Side-chain changes in a minibinder designed against a cyanobacterial pentapeptide repeat protein

The target was a pentapeptide repeat protein from Cyanophyceae, possibly one domain of a longer chain. Its binding site lay mostly on loops, where exposed tyrosines and methionines sat among acidic residues, and extended to the C-terminal tail. The binder was a helical protein of 94 residues. All structures and binding outcomes described here came from computational prediction, and none was measured.

Target sequence: MSETAEDALSNPTITDPAELLQRHAAGEREFMGVDLSGADLQKVNLRGAELSYAELGMADLGGADLRGVDFSYANLNGANLAQADLRGAILMGTNLQSANLSQALLENADYDDSTRFPHDFDPIAAGMKPLATDLPS

Starting binder sequence: DPTEEEREYNKDFLGKQIFMVEMHLKDLKEHPENLPENAPKIFFASFVFNIKRDEKLTDEVREKLYDFIYSPEEYNEESLKKFLEYLKELKEEQ

The binder's first helix lay across target Met32 and Tyr53, and its second ran from target Tyr73 and Met92 toward the tail around Leu135. Every mutation was made in the binder, and each variant was compared with the parent sequence, meaning the best design up to that point.

The first variant, Lys41Arg with Ser46Thr, was favored by the calculation and became the parent sequence. Lys41 had only rested against target Leu135, whereas arginine lay along Leu135, Pro136 and Ser137 and hydrogen-bonded to the tail's backbone, as its several donor groups allow. Ser46 had grazed target Tyr73, while threonine hydrogen-bonded to it and packed against Met92. Either mutation could have supplied the gain.

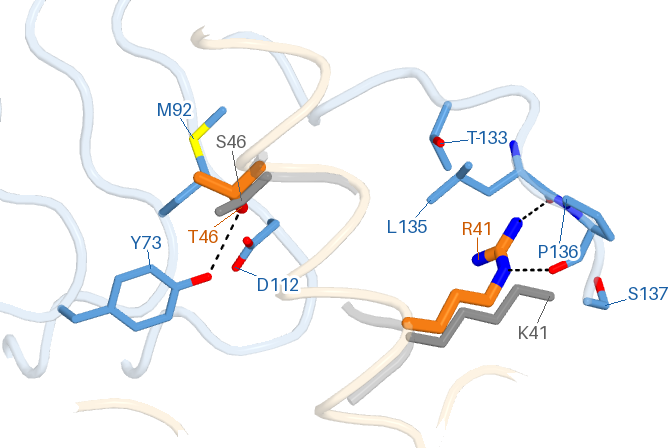
Lys41Arg and Ser46Thr near target Tyr73, Met92 and Leu135 to Ser137, with old side chains in gray, new ones in orange and target residues in blue. The close-ups each come from a single predicted structure, whose polar contacts are dashed; some don't hold up in repeat predictions, and the text doesn't count them.

Asp27Phe with Ala45His produced a large predicted loss, and no reliable pose was obtained. Phenylalanine could not replace the hydrogen bond from Asp27 to target Tyr53, and histidine may have been too bulky where alanine had met target Thr133.

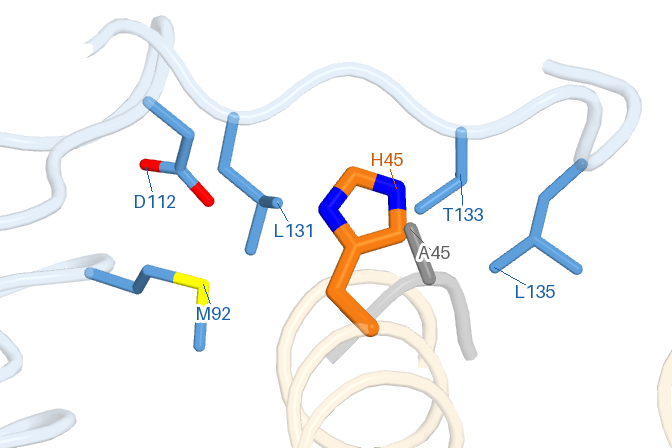
Ala45His with target Leu131, Thr133 and Leu135.

The combination of Asn34Asp, Arg41Tyr, Phe49Tyr and Tyr70Arg came out far behind in the prediction. Position 34 lost its hydrogen bond to target Arg116, and position 41 lost hold of target Pro136. Arg70 formed a salt bridge with target Asp134 but gave up the tyrosine's packing on the tail. A new hydrogen bond from Tyr49 to target Asp110 did not rescue the variant.

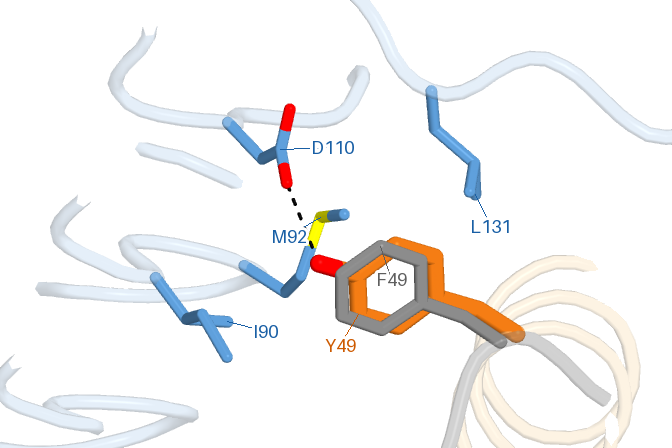
Phe49Tyr with target Ile90, Met92, Asp110 and Leu131.

Asn34Glu, Pro36Ile, Ile42Ala and Glu55Asp together gave a better predicted binder, and all were carried forward. Ile36 extended the proline's contact with target Ser114 to Asp113, while Ala42 only brushed Asp112 and Ser114, on which isoleucine had packed. Redistributing bulk along this loop may have improved the fit. However, hydrogen bonds from position 34 to target Arg116 and from Thr46 to target Tyr73 disappeared, and position 55 made no lasting contact, so the contacts explained the gain poorly.

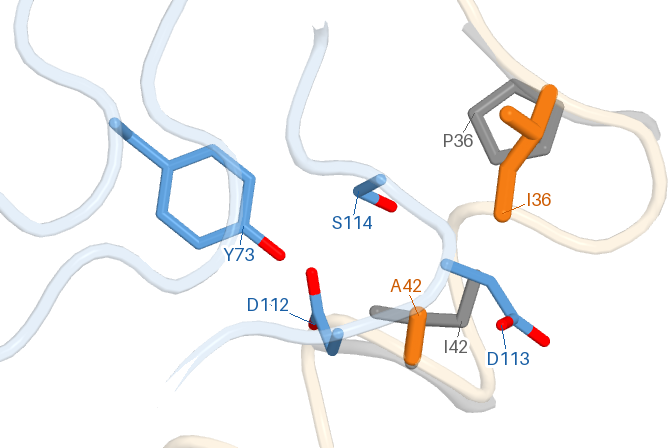
Ile42Ala and Pro36Ile with target Asp112, Asp113 and Ser114.

With Phe19His and Tyr70Phe, the modelled interaction became much weaker. The smaller, more polar histidine kept target Leu9 and Met32 but lost Ala8, Gly33 and Tyr53, suggesting that this patch needed a broad nonpolar ring. Phe70 still packed on the tail but had no hydroxyl to bond with target Asp134.

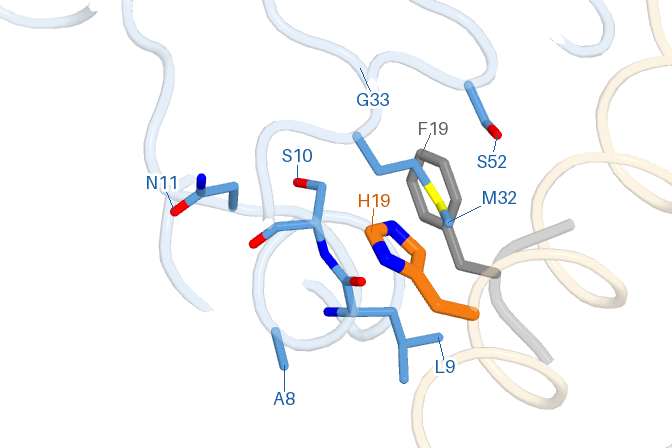
Phe19His with target Ala8, Leu9, Met32 and Gly33.

Arg41Met with Phe43Leu was strongly disfavored, and the binder could not be placed with confidence. Methionine lacked the donors with which arginine had held the target's tail, and leucine removed a ring that had packed against target Tyr53 and Tyr73.

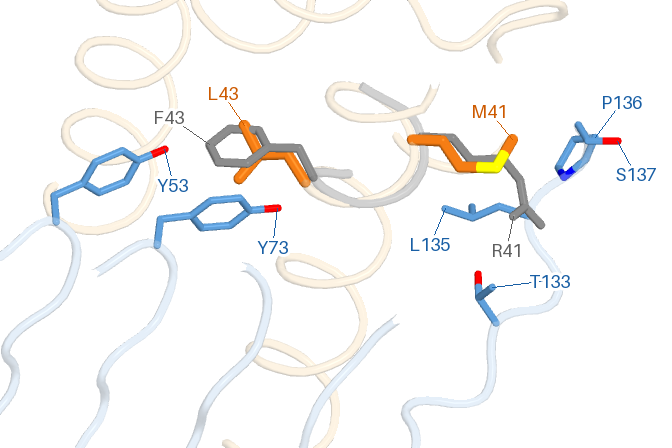
Arg41Met and Phe43Leu with target Tyr53, Tyr73, Leu135 and Pro136.

Ala42Lys with Glu73Phe also fell far behind, leaving the pose uncertain. Lysine might seem suited to nearby target Asp112, but its length may have been hard to accommodate. Binder Glu73 had made no regular contact, so any effect of replacing it may have been indirect.

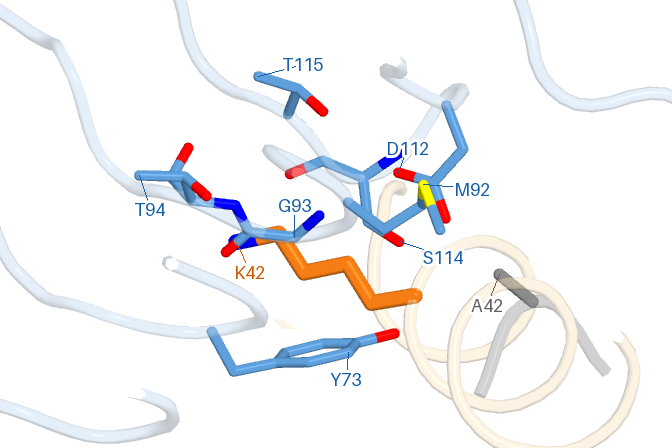
Ala42Lys, laid onto the earlier design's pose, with target Tyr73, Asp112 and Ser114.

A large predicted loss followed Met20Gln, Ala42Gly, Phe43Tyr and Phe49Tyr. The polar Gln20 retained target Met32 but lost Ser52 and Tyr53, and binder residues 19 and 43 also left that tyrosine. Glycine, which tends to destabilize helices, only grazed target Tyr73. Tyr49 again bonded to target Asp110, but the thinner packing around target Tyr53 may have mattered more.

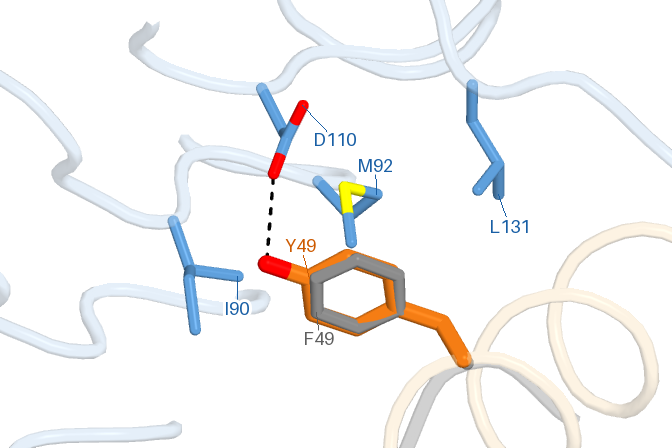
Phe49Tyr with target Ile90, Met92, Asp110 and Leu131.

Phe43Tyr with Phe49Leu was a far poorer predicted binder, without a dependable pose. Phe49 had covered target Ile90, Met92, Asp110 and Leu131, a largely nonpolar patch that leucine may have been too small to span. The hydroxyl added at position 43, beside target Tyr53 and Tyr73, could also have contributed.

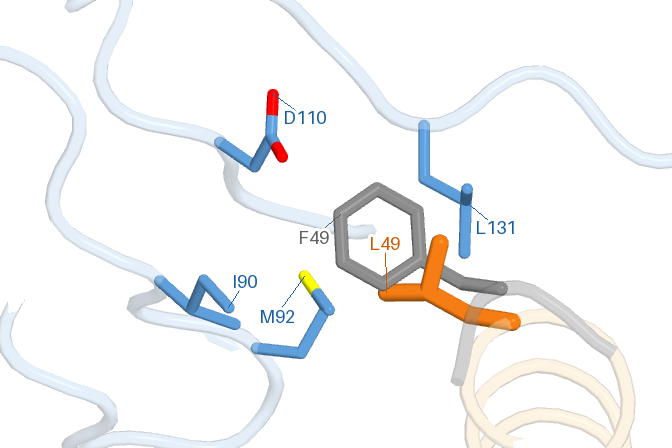
Phe49Leu with target Ile90, Met92 and Leu131.

The calculation strongly disfavored His24Phe, Ile36Ser, Ala45Glu and Thr46Met in combination. Phe24 added packing on target Tyr73, Glu45 hydrogen-bonded to target Thr133, and Met46 kept the threonine's partners. However, Ser36 left the target loop, and Arg41 lost its packing on target Pro136 and Ser137, perhaps disturbed by the larger residue one helical turn away.

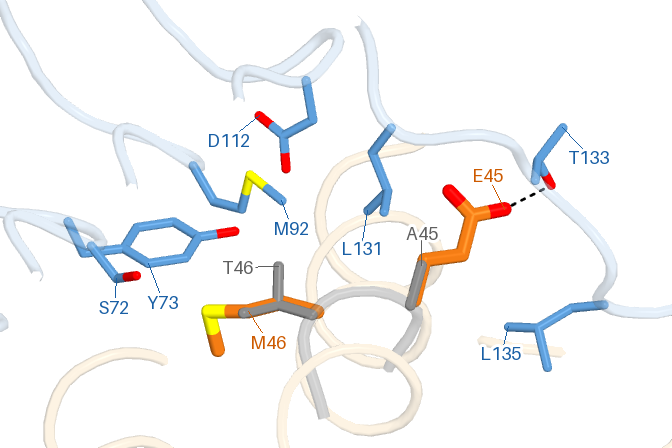
Thr46Met and Ala45Glu with target Tyr73, Met92, Thr133 and Leu135.

Glu34Asp with Ala42Glu came out behind in the prediction. Position 34 remained at the fringe of target Arg116, but Glu42 brought a negative charge close to target Asp112 and Asp113. Repulsion was the likelier explanation, although Thr46 also lost contact with target Met92.

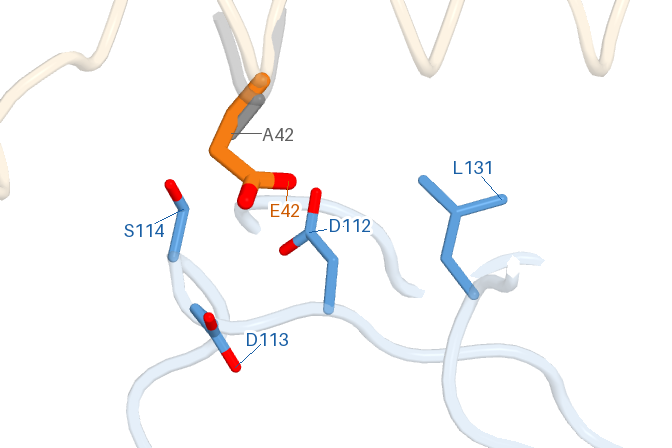
Ala42Glu with target Asp112, Asp113 and Ser114.

Ile36Lys with Thr46Val weakened the modelled interaction. Lysine exchanged packing on target Asp113 and Ser114 for a hydrogen bond to the Asp113 backbone. Valine, similar in shape to threonine but lacking its hydroxyl, kept target Met92 and lost Tyr73. The lost packing may have outweighed the new bond.

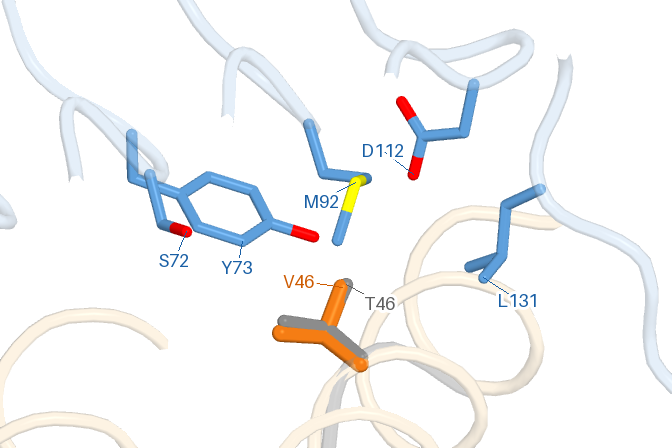
Ile36Lys's companion mutation Thr46Val with target Ser72, Tyr73 and Met92.

Asp12Glu with Glu63Lys yielded a predicted gain, and this variant became the parent sequence. The contacts offered no explanation, since position 12 remained near the like charge of target Glu30 and position 63 stayed off the interface. Glutamate's greater helix propensity, or a less negative binder facing an acidic target, may have helped.

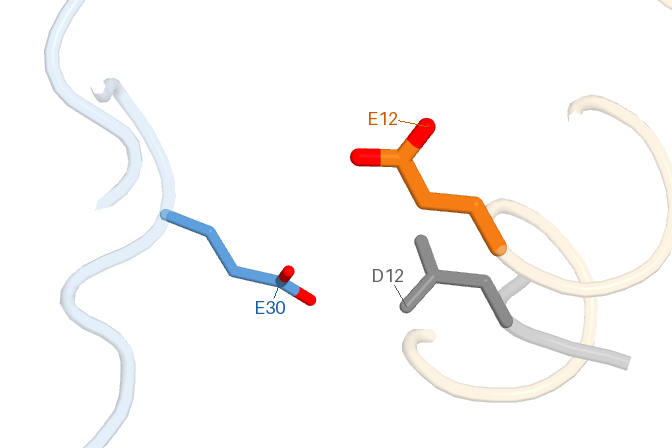
Asp12Glu with target Glu30.

Lys16Asp with Thr46Arg was disfavored by a wide margin. Lys16 had formed a salt bridge with target Glu50, whereas aspartate lost it and faced the like charge of target Glu30. Arg46 gained a salt bridge with target Asp70 and a hydrogen bond to Ser72, but binder His24 and Asp27 loosened their hold on target Tyr53. The charge reversal was a plausible cause, though it was not tested alone.

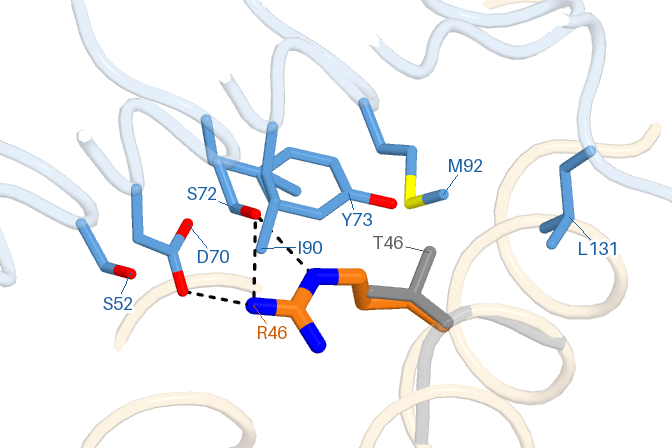
Thr46Arg with target Asp70, Ser72 and Met92.

Phe19Leu with Glu30Asp gave a poorer predicted binder. Leucine touched only target Met32, where phenylalanine had also reached Leu9 and Tyr53. Because binder position 30 had no stable contact either way, the result pointed to the missing ring, in line with the earlier histidine variant.

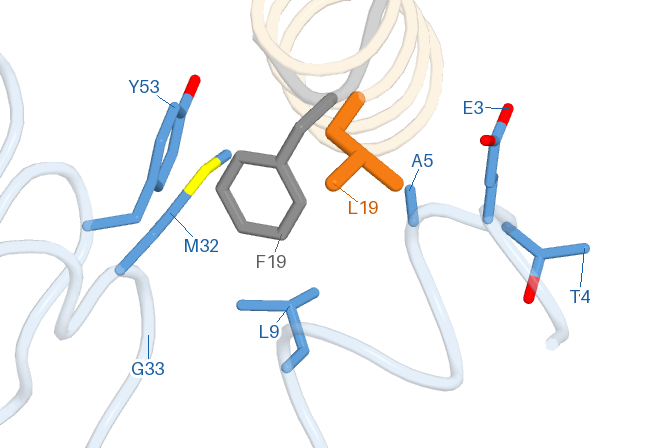
Phe19Leu with target Leu9, Met32 and Tyr53.

Lys26Glu with Arg41Lys led to a large predicted loss. Lys41 preserved the charge and a hydrogen bond to the backbone of target Pro136, but lost the bond to Leu135 and the packing on Pro136 and Ser137. Charge alone therefore seemed insufficient here. Glu26 made no lasting contact, although it made the binder more negative.

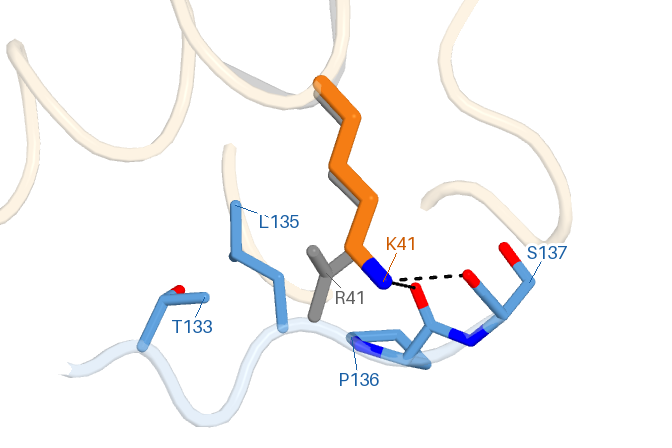
Arg41Lys with target Leu135, Pro136 and Ser137.

The variant carrying Lys16Gly, Met23Arg, Lys26Phe and Tyr75Leu ended far behind in the prediction. Arg23 added a salt bridge with target Glu55, Phe26 reached target Ala5, Glu6 and Leu9, and Leu75 kept the tyrosine's contacts on the tail. These apparently could not offset the loss of the Lys16 salt bridge and of the hydrogen bonds from His24 and Asp27 to target Tyr53.

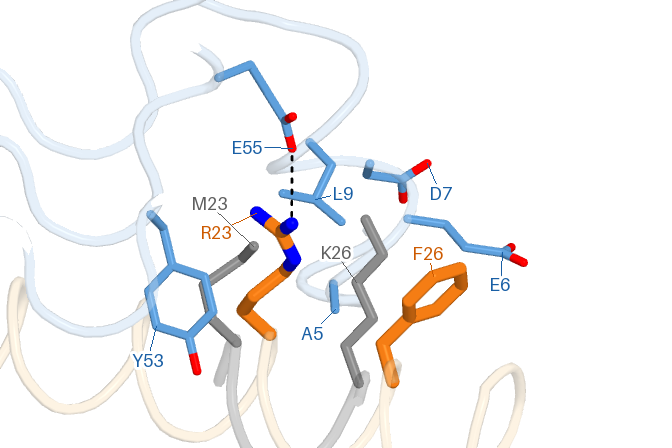
Met23Arg and Lys26Phe with target Ala5, Glu6, Leu9, Tyr53 and Glu55.

Glu12Met, Ala45Val, Phe49Tyr and Arg53Tyr made the modelled interaction much weaker. Met12 removed the like charge near target Glu30, and Val45 added contacts with target Leu131 and Leu135. Yet binder position 53 left target Ile90, and Arg41 no longer packed on target Pro136. Tyr49 once more bonded to target Asp110, possibly at the cost of burying a polar group.

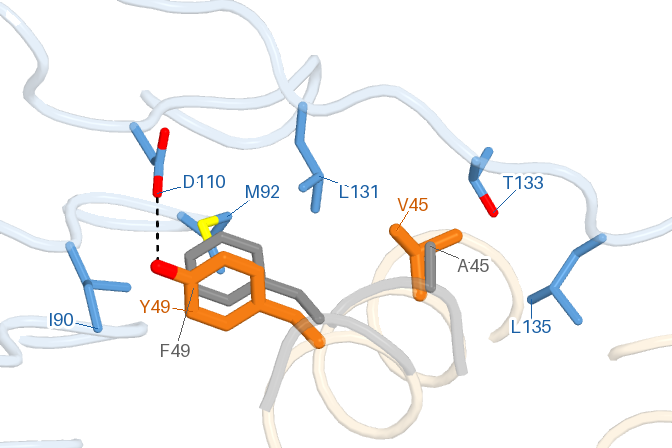
Phe49Tyr and Ala45Val with target Ile90, Asp110, Leu131 and Leu135.

Lys26Phe with Tyr70Phe was disfavored by the calculation. Phe26 gained contact with target Leu9, while Phe70 kept its packing but lost the hydrogen bond to target Asp134. Both variants containing Tyr70Phe thus fell behind, suggesting that the hydroxyl was useful.

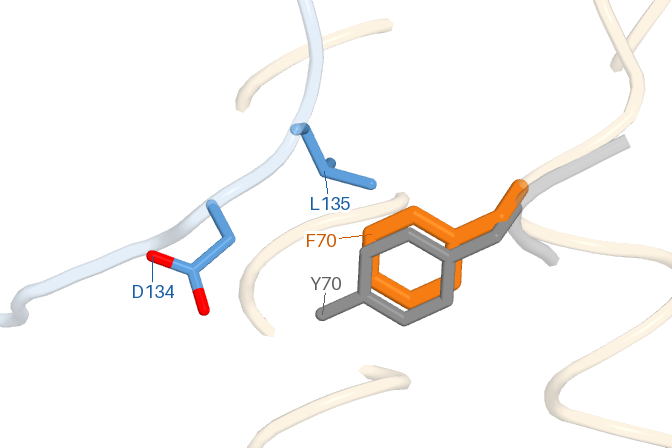
Tyr70Phe with target Asp134 and Leu135.

The best design overall carried Asp12Glu, Asn34Glu, Pro36Ile, Lys41Arg, Ile42Ala, Ser46Thr, Glu55Asp and Glu63Lys. It was a far better predicted binder than the starting design, and its interface was modelled with confidence.

Final binder sequence: DPTEEEREYNKEFLGKQIFMVEMHLKDLKEHPEELIENAPRAFFATFVFNIKRDDKLTDEVRKKLYDFIYSPEEYNEESLKKFLEYLKELKEEQ

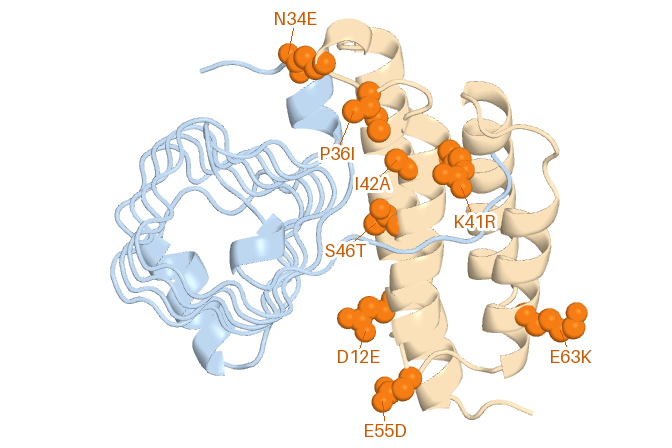
The final complex, with the target in pale blue, the binder in pale orange and side chains that differ from the start as orange spheres.

Since mutations always came in groups, preferences at single positions remained inferences. On the first helix, the predictions favored Phe19 and Met20 over target Met32 and Tyr53, the polar His24 and Asp27 bonding to that tyrosine, and a positive Lys16 beside target Glu50. On the second, they favored Phe43 against target Tyr73, Thr46 against Met92, and Phe49 on the patch around Ile90 and Leu131. The target's tail was best held by Arg41 along its backbone and Tyr70 at Asp134, with Tyr75 packing alongside. Alanine suited positions 42 and 45, and a nonpolar Ile36 suited the adjacent target loop. The predictions argued against shrinking the phenylalanines or adding hydroxyls to them, placing acidic residues at 16 or 42, and pursuing new salt bridges at the expense of existing contacts with target Tyr53 or the tail.